Substitutions in a nanobody designed against a Sphingobacterium HPt domain

The target was an HPt domain-containing protein from Sphingobacterium, and the sequence used may be just one domain of it. The site was mostly helical, with a methionine-rich stretch lying beside a helix that presented a glutamate and a tyrosine.

Target sequence: MSKFKIINPEVLKSSMMNNMEMVKQLINLYLTQGKVDFETLQSAVEARDLQEVASKSHHIKPTMEYIGATDLRILFQELEQKAKKNEPSDVIEETFSRLKKDFDTAMIELEAYSTSLVDA

Starting nanobody: QVQLQESGGGLVQAGGSLRLSCAASGRASYILSMGWFRQAPGKEREFVAAIGTNLIFNYDADSVKGRFAISRDNAKNTVYLQMNSLKPEDTAVYYCAAYVSVGRGGHRRYRFYWGQGTQVTVSS

Structure prediction before any mutation:
């Protein structure tokens, strides 16, 4: 509800066809594979591999829709486009820094939402 | 807009099999997930199975687990429901559903789209 800044639980639930077992599976996927995918993007940024940054950003971007993280989708789009344009490393790193802050917040919010489903 | 076209329904004897298909078409839209629901006369529509488009996941309702299998052909934007060991209790109208993200940039909206349904009748 309104206490989530990055994710939207109503969209998350609807994207899983309102099936709560699917919701639980989706959250686990983000908390495991999702974190790994993001770490891979971080490594590409640190290596200044702009082709890889663009590719990884492109692939992660649409998955943010499943959890209703529209702000994250926008930031992944920005990072992808800046990488494609060969923008300076400091511009790429600044955009990535904003993205990481919101992504880490989303992971915290997913854990909180998952806990609320168990305690309900 | 997104259009969903179901096919593959019909009349079959108990113990038989059917394969339902649902092809999605329409203007530039992003489909997050697709699934099947069914509604028997006098009953509420119930979830049958669902599958993700960009994430690998699927789930089957307990009432059909082990008998039905959902699958997807990403190249054709089509989902299938393989129905085996059919029972008279499976008789229903089967609906395809899609949860879709529409719009652009920060103006994205989310909505369900539904097919018109396909009749499955299982005789004893």
């Amino acid at each position: 509800m309104s206490k989530f800044k990055i994710i939207n639980p109503e969209v998350l639930k609807s994207s899983m066809m309102n099936n709560m077992e699917m919701v639980k599976q989706l959250i686990n996927l983000y908390l495991t594979q999702g974190k790994v995918d993001f770490e891979t993007l971080q490594s590409a940024v640190e290596a200044r591999d702009l082709q890889e940054v663009a590719s990884k950003s492109h692939h992660i971007k649409p998955t943010m829709e499943y959890i209703g993280a529209t702000d994250l989708r926008i930031l992944f789009q920005e990072l992808e486009q800046k990488a494609k344009k060969n923008e300076p490393s400091d511009v790429i790193e600044e955009t990535f820094s904003r993205l990481k802050k919101d992504f880490d917040t989303a992971m915290i919010e997913l854990e909180a939402y998952s806990t609320s489903l168990v305690d309900a | 807009q997104v259009q969903l076209q179901e096919s593959g329904g019909g009349l079959v004897q108990a113990g038989g099999s059917l394969r339902l298909s649902c092809a999605a078409s329409g203007r530039a839209s992003y489909i997050l997930s697709m699934g099947w629901f069914r509604q028997a006369p006098g009953k509420e529509r119930e979830f049958v199975a669902a599958i993700g488009t960009n994430l690998i996941f699927n789930y089957d309702a307990d009432s059909v687990k082990g008998r039905f299998a959902i699958s997807r052909d990403n190249a054709k934007n089509t989902v299938y429901l393989q129905m085996n060991s059919l029972k008279p209790e499976d008789t229903a109208v089967y609906y395809c559903a899609a949860y879709v993200s529409v719009g652009r940039g920060g103006h994205r909206r989310y909505r369900f789209y539904w097919g018109q349904g396909t009749q499955v009748t299982v005789s004893s």

All structures and binding effects described here were computed, and none was measured. Residues are numbered sequentially along each chain, without an antibody numbering scheme. Each round was compared with the parent, meaning the best design up to that point, and substitutions were carried forward only when they produced a new parent.

Round 1 put phenylalanine in place of Tyr30 in the binder's CDR1, and predicted binding was about unchanged. The tyrosine had rested against the target's Glu65. Phenylalanine kept that contact and also reached target Tyr66, while binder Asn54 met target Pro62. The hydroxyl seemed to matter little, and the starting design remained the parent.

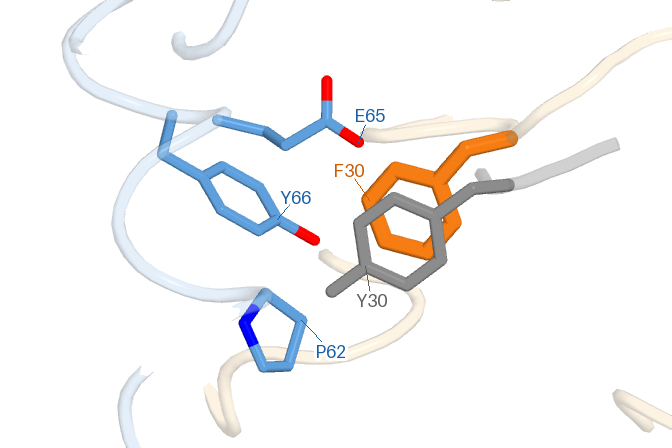
Phenylalanine in place of binder Tyr30, with the old side chain in gray, the new one in orange, and target Pro62, Glu65 and Tyr66 in blue. Here and below, any dashes link polar atoms that lie close in one sampled model; the text goes by what most predictions agree on, which may be fewer bonds.

In round 2, valine in place of Ala50 in CDR2 and aspartate in place of Tyr110 in CDR3 lowered predicted binding. Valine kept alanine's contact with target Met17 but lost Met22. Tyr110 had leaned on target Val11 and Glu65 and hydrogen-bonded to the latter, whereas aspartate only grazed Val11. Binder Arg108 also lost its salt bridge to Glu65. Bringing a carboxylate near that glutamate was a plausible problem, although neither substitution was tried alone.

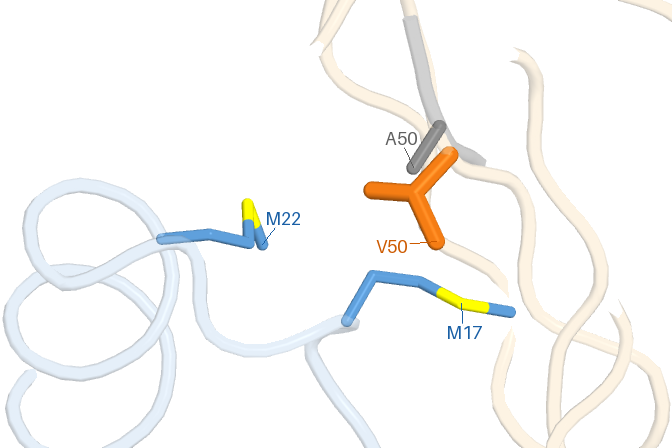
Valine in place of Ala50, with target Met17 and Met22.

The round 3 variant had asparagine in place of Leu32 in CDR1, and its modelled interaction suffered. Leucine had sat against target Glu65 and Tyr66, with a backbone hydrogen bond to Tyr66. Asparagine hydrogen-bonded to target Ser15 and the Glu65 backbone but left Tyr66, and the CDR2 contacts rearranged. Polar groups must shed water to bond at an interface, so the new bonds probably did not repay the lost packing.

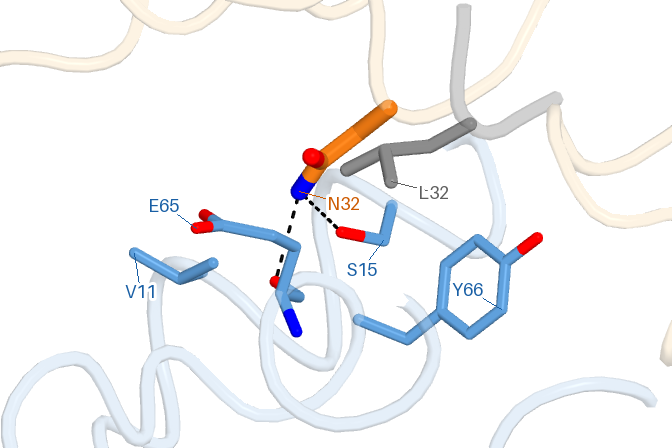
Asparagine in place of Leu32, with target Ser15, Glu65 and Tyr66.

When round 4 put phenylalanine in place of Asn54 in CDR2, binding was predicted to strengthen. The ring preserved asparagine's contact and backbone hydrogen bond with target Tyr66 and added contact with Pro62. Proline and tyrosine both offer nonpolar faces, which likely suited a hydrophobic neighbor better than an amide. Elsewhere, binder Tyr30 gained a hydrogen bond to target Arg73 and binder Tyr59 reached target Gln25, while binder Ala50 lost target Met17. This variant became the parent.

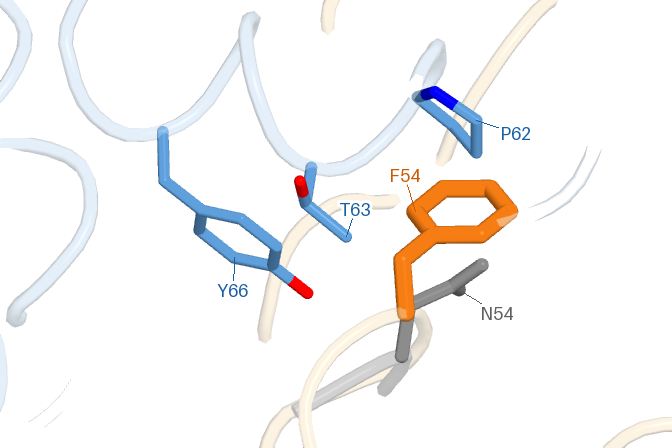
Phenylalanine in place of Asn54, with target Pro62, Thr63 and Tyr66.

In round 5, arginine in place of Phe112 in CDR3 reduced computed binding. Phenylalanine had covered target Ser14 and Met17. Arginine still lay against Met17 and hydrogen-bonded to the Ser14 backbone, but a flexible, charged chain was presumably a poorer cover for this surface. The recently gained contacts with target Arg73 and Gln25 also disappeared.

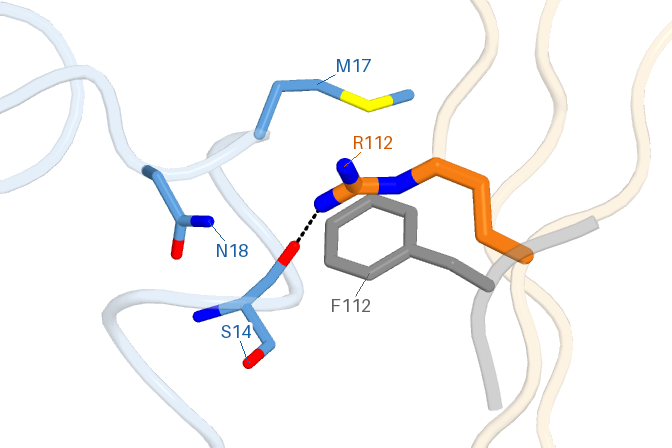
Arginine in place of Phe112, with target Ser14, Met17 and Asn18.

The round 6 variant carried valine in place of Leu55 in CDR2 and phenylalanine in place of Tyr99 in CDR3, and its predicted interaction benefited. Leucine had touched the target's Leu29, Tyr30, Thr63 and Tyr66, of which the shorter valine kept Thr63 and Tyr66. Phenylalanine retained tyrosine's contacts with target Ser14 and Ser15 and added Val11. Removing the hydroxyl may have let the ring settle against that nonpolar side chain, but the gain could not be assigned to either substitution. Both went into the new parent.

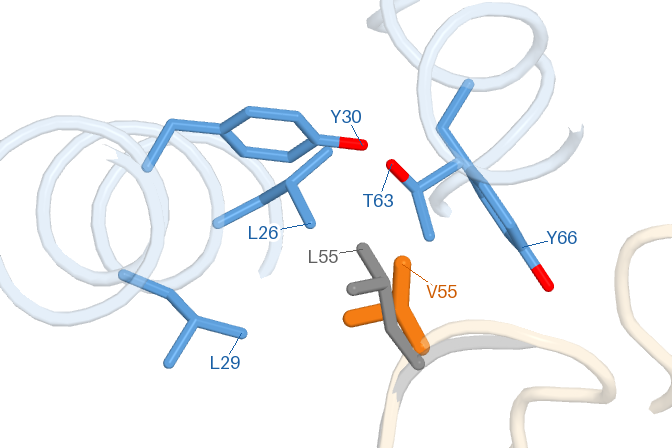
Valine in place of Leu55, with target Leu29, Tyr30, Thr63 and Tyr66.

When round 7 put glutamate in place of Phe99 and phenylalanine in place of Tyr110, binding was predicted to weaken sharply. Glutamate touched target Ser15 and hydrogen-bonded to its backbone, but gave up Val11 and Ser14. Phe110 stayed against target Val11 without the hydroxyl that had bonded to Glu65. Partly burying a charge where a ring had been was a likely cost, possibly compounded by the missing hydroxyl.

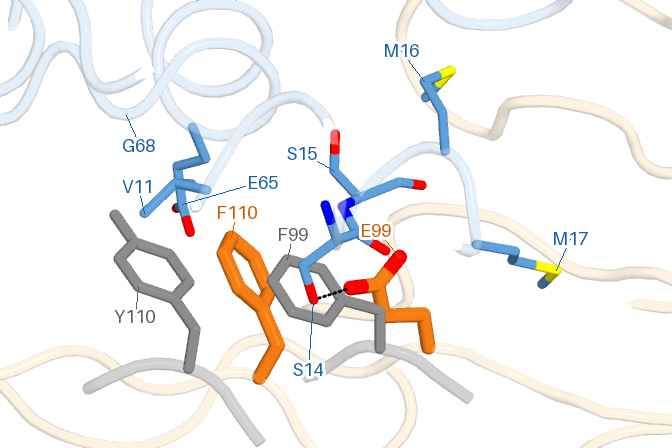
Glutamate in place of Phe99 and phenylalanine in place of Tyr110, with target Val11, Ser14, Ser15 and Glu65.

In round 8, valine in place of Gly35 in CDR1 and leucine in place of Tyr110 greatly lowered predicted binding. Valine pressed against target Met17, which glycine had only brushed, and leucine kept target Val11 but could not hydrogen-bond to Glu65. Binder Ser33 lost its bond to the target's Ser15 backbone, and framework Phe47 left target Asn19. Those losses suggested that the added bulk at position 35 had displaced its neighbors.

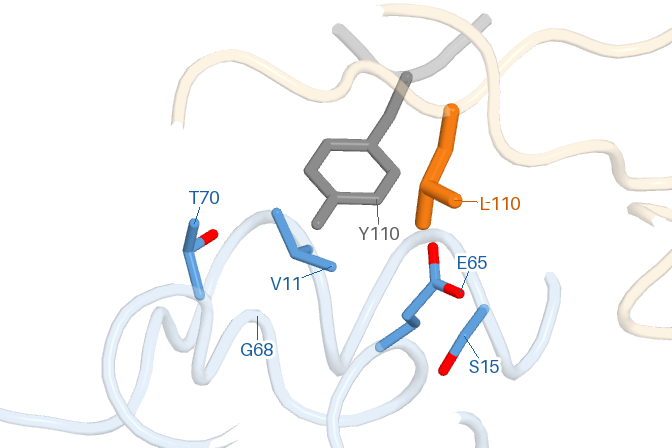
Leucine in place of Tyr110, with target Val11, Ser15 and Glu65.

Round 9 tried phenylalanine in place of binder Tyr30 on the current parent, and the modelled interaction was essentially unaffected. By then the tyrosine touched target Pro62 and Glu65 and hydrogen-bonded to Arg73, whereas phenylalanine made no lasting contact. Those interactions apparently contributed little, and the parent stayed as it was.

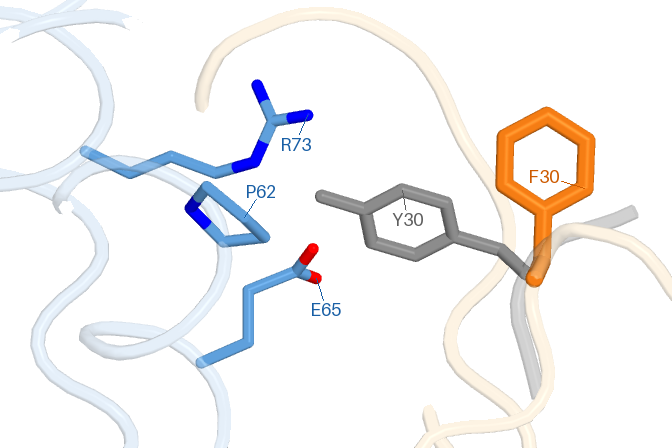
Phenylalanine in place of binder Tyr30, with target Pro62, Glu65 and Arg73.

When round 10 put valine in place of Phe54, binding was expected to stay about the same. Valine reproduced the ring's contacts with target Pro62 and Tyr66, including the backbone hydrogen bond. Taken with round 4, this suggested that nonpolar character mattered more here than aromaticity. The parent kept Phe54.

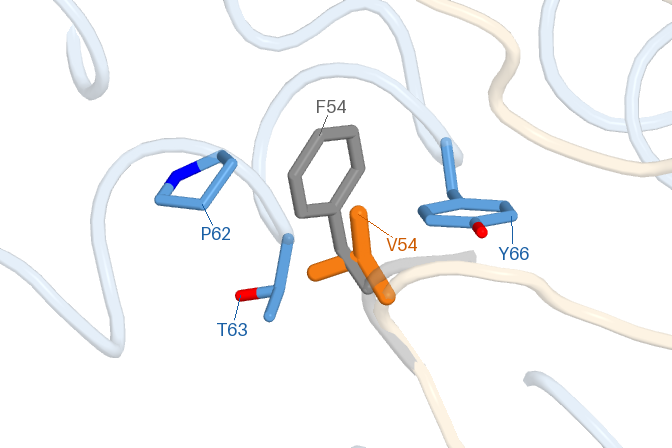
Valine in place of Phe54, with target Pro62, Thr63 and Tyr66.

In round 11, proline in place of Phe99 and glycine in place of Tyr110 cut computed binding severely. Proline stayed on target Ser14 and Ser15 but traded Val11 for Met17. Glycine merely skimmed Ser14, giving up tyrosine's hold on target Val11 and Glu65. Binder Arg108 lost its salt bridge, and binder Arg104 replaced it near the similarly charged target Arg73. Besides removing both rings, these substitutions may have reshaped CDR3, since proline restricts a backbone and glycine loosens it.

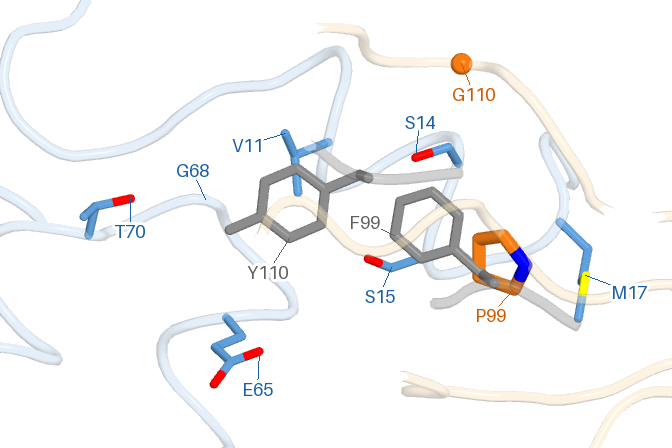
Proline in place of Phe99 and glycine in place of Tyr110, with target Val11, Ser14, Ser15, Met17 and Glu65.

The round 12 variant had only leucine in place of Tyr110, and its predicted interaction suffered. Contact with target Val11 survived, but the hydrogen bond to Glu65 went, and binder Phe112 slipped off target Ser14. A hydrophobic side chain alone therefore seemed insufficient. The drop was smaller than in round 8, from the same parent, implying that Val35 had added to the damage there.

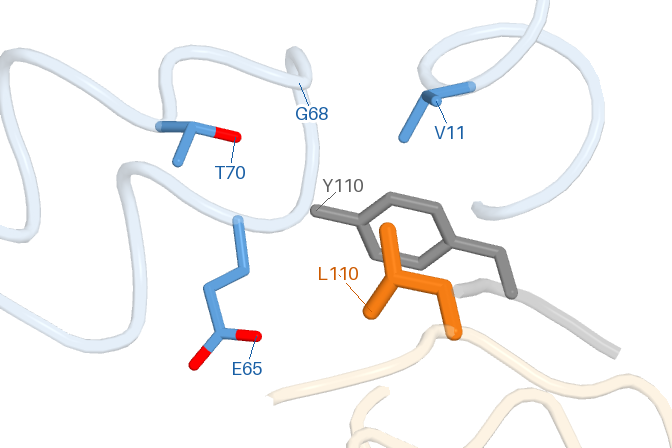
Leucine in place of Tyr110, with target Val11, Glu65, Gly68 and Thr70.

When round 13 put histidine in place of binder Tyr30 and serine in place of Gly106 in CDR3, predicted binding hardly moved. Histidine had only faint contact with target Glu65 and Arg73, and serine, like glycine, just grazed target Ile74. Binder Tyr110 lost its hydrogen bond to Glu65, while binder Arg108 settled against that glutamate. Either the arginine compensated, or that bond was only part of the tyrosine's value. Neither substitution was kept.

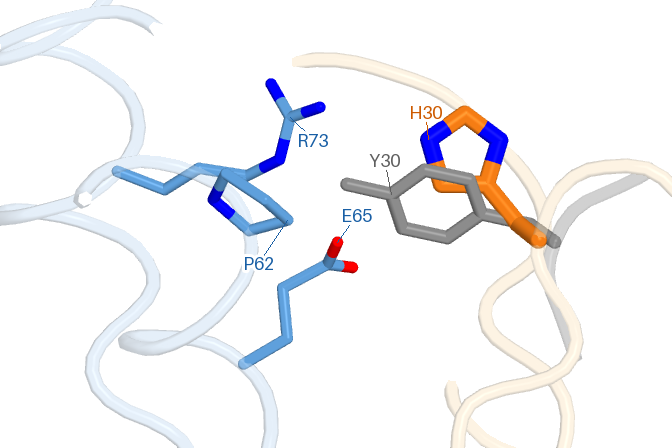
Histidine in place of binder Tyr30, with target Pro62, Glu65 and Arg73.

In round 14, tryptophan in place of Phe99 lowered modelled binding. It touched target Val11, Ser14 and Ser15 just as phenylalanine had, while target Glu65 lost packing from binder Tyr30 and gained it from binder Arg108. The contacts did not explain the drop, though the larger ring may have fitted less comfortably.

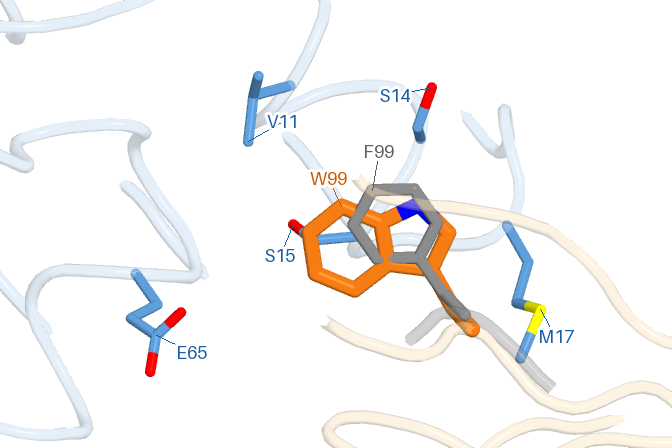
Tryptophan in place of Phe99, with target Val11, Ser14 and Ser15.

The round 15 variant carried phenylalanine in place of Leu32, and its computed interaction was weaker. The ring kept leucine's contacts with target Glu65 and Tyr66 and added Pro62. However, the binder's Tyr30, Phe99 and Phe112 came away from the target's Glu65, Val11 and Ser14, respectively. The extra bulk seemed to buy a local contact at the expense of the wider fit.

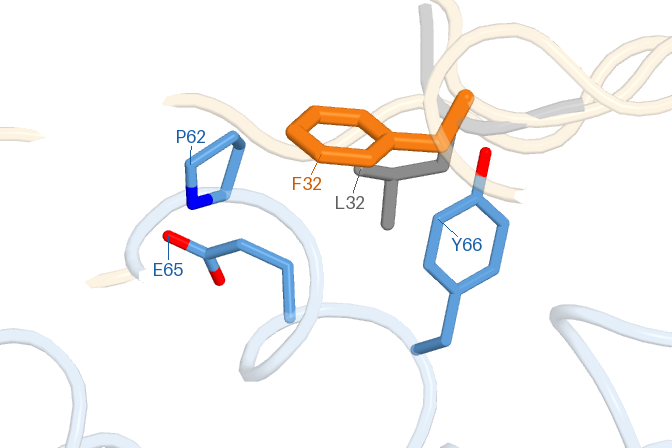
Phenylalanine in place of Leu32, with target Pro62, Glu65 and Tyr66.

When round 16 put leucine in place of Gly52 in CDR2, binding was predicted to strengthen greatly. Glycine had scarcely reached target Tyr66, whereas leucine nestled against both Tyr66 and Met16. Binder Phe57 shifted from Met16 to target Gln25. The likeliest explanation was that leucine filled a hydrophobic gap left open by glycine's lack of a side chain. This variant became the parent.

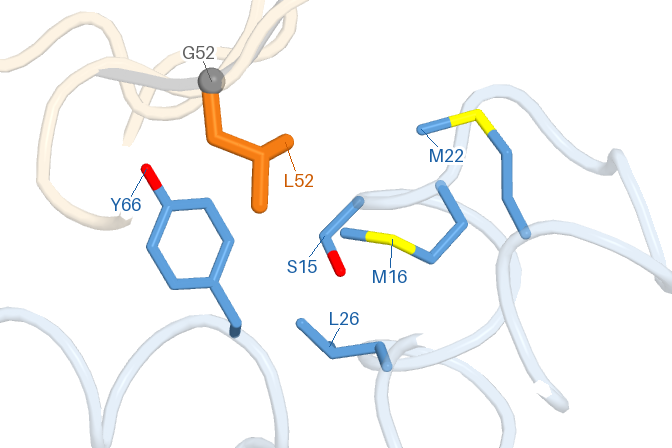
Leucine in place of Gly52, with target Met16, Met22, Leu26 and Tyr66.

In round 17, phenylalanine in place of Tyr30 and serine in place of Met34, both in the binder's CDR1, kept predicted binding steady. Phenylalanine lost the hydrogen bond to target Arg73 and found no stable partner, while serine, like methionine, only brushed target Met17. Both positions appeared peripheral, and the parent was retained.

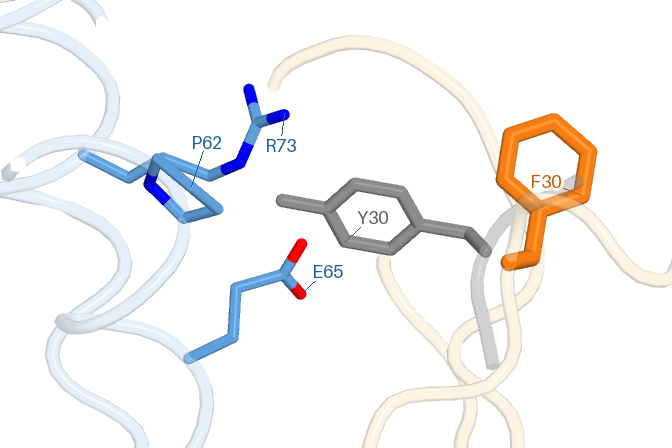
Phenylalanine in place of binder Tyr30, with target Pro62, Glu65 and Arg73.

The best design was the one from round 16, with leucine in place of Gly52, phenylalanine in place of Asn54, valine in place of Leu55 and phenylalanine in place of Tyr99. Its predicted binding was far better than that of the starting nanobody, and its interface was modelled with confidence.

Final sequence: QVQLQESGGGLVQAGGSLRLSCAASGRASYILSMGWFRQAPGKEREFVAAILTFVIFNYDADSVKGRFAISRDNAKNTVYLQMNSLKPEDTAVYYCAAFVSVGRGGHRRYRFYWGQGTQVTVSS

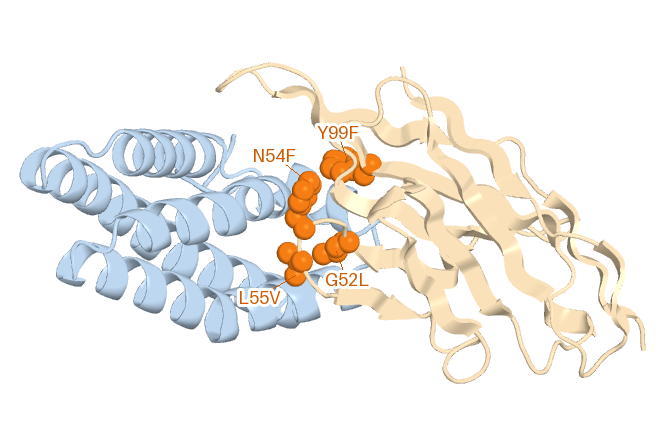
The whole final complex, with the target in pale blue, the binder in pale orange and the side chains that differ from the start as orange spheres.

Overall, the predictions favored well-fitted nonpolar side chains around the target's Tyr66, Met16 and Pro62. Leucine at binder position 52 gave the largest gain, position 54 accepted phenylalanine or valine, and position 32 did better with leucine than with a polar amide or a bulkier ring. Against target Val11, Ser14 and Ser15, the favored design had phenylalanine at 99, although its gain came jointly with valine at 55. Tyrosine was preferred at binder position 110, spanning target Val11 and Glu65, and phenylalanine at 112, over target Ser14 and Met17. The binder's Phe37, Phe47, Phe57 and Tyr59 covered the methionine-rich stretch, and its Ser101 and Arg108 supplied polar partners for target Glu65, but none of these was varied.

The predictions argued against replacing the CDR3 aromatics with charged or very small residues, and against extra bulk at binder positions 32, 35 and 99. Changes at binder positions 30, 34 and 106 made little difference. Added bulk was favored where it appeared to fill open nonpolar space, as at 52, while leaving the CDR3 rings seated on the target.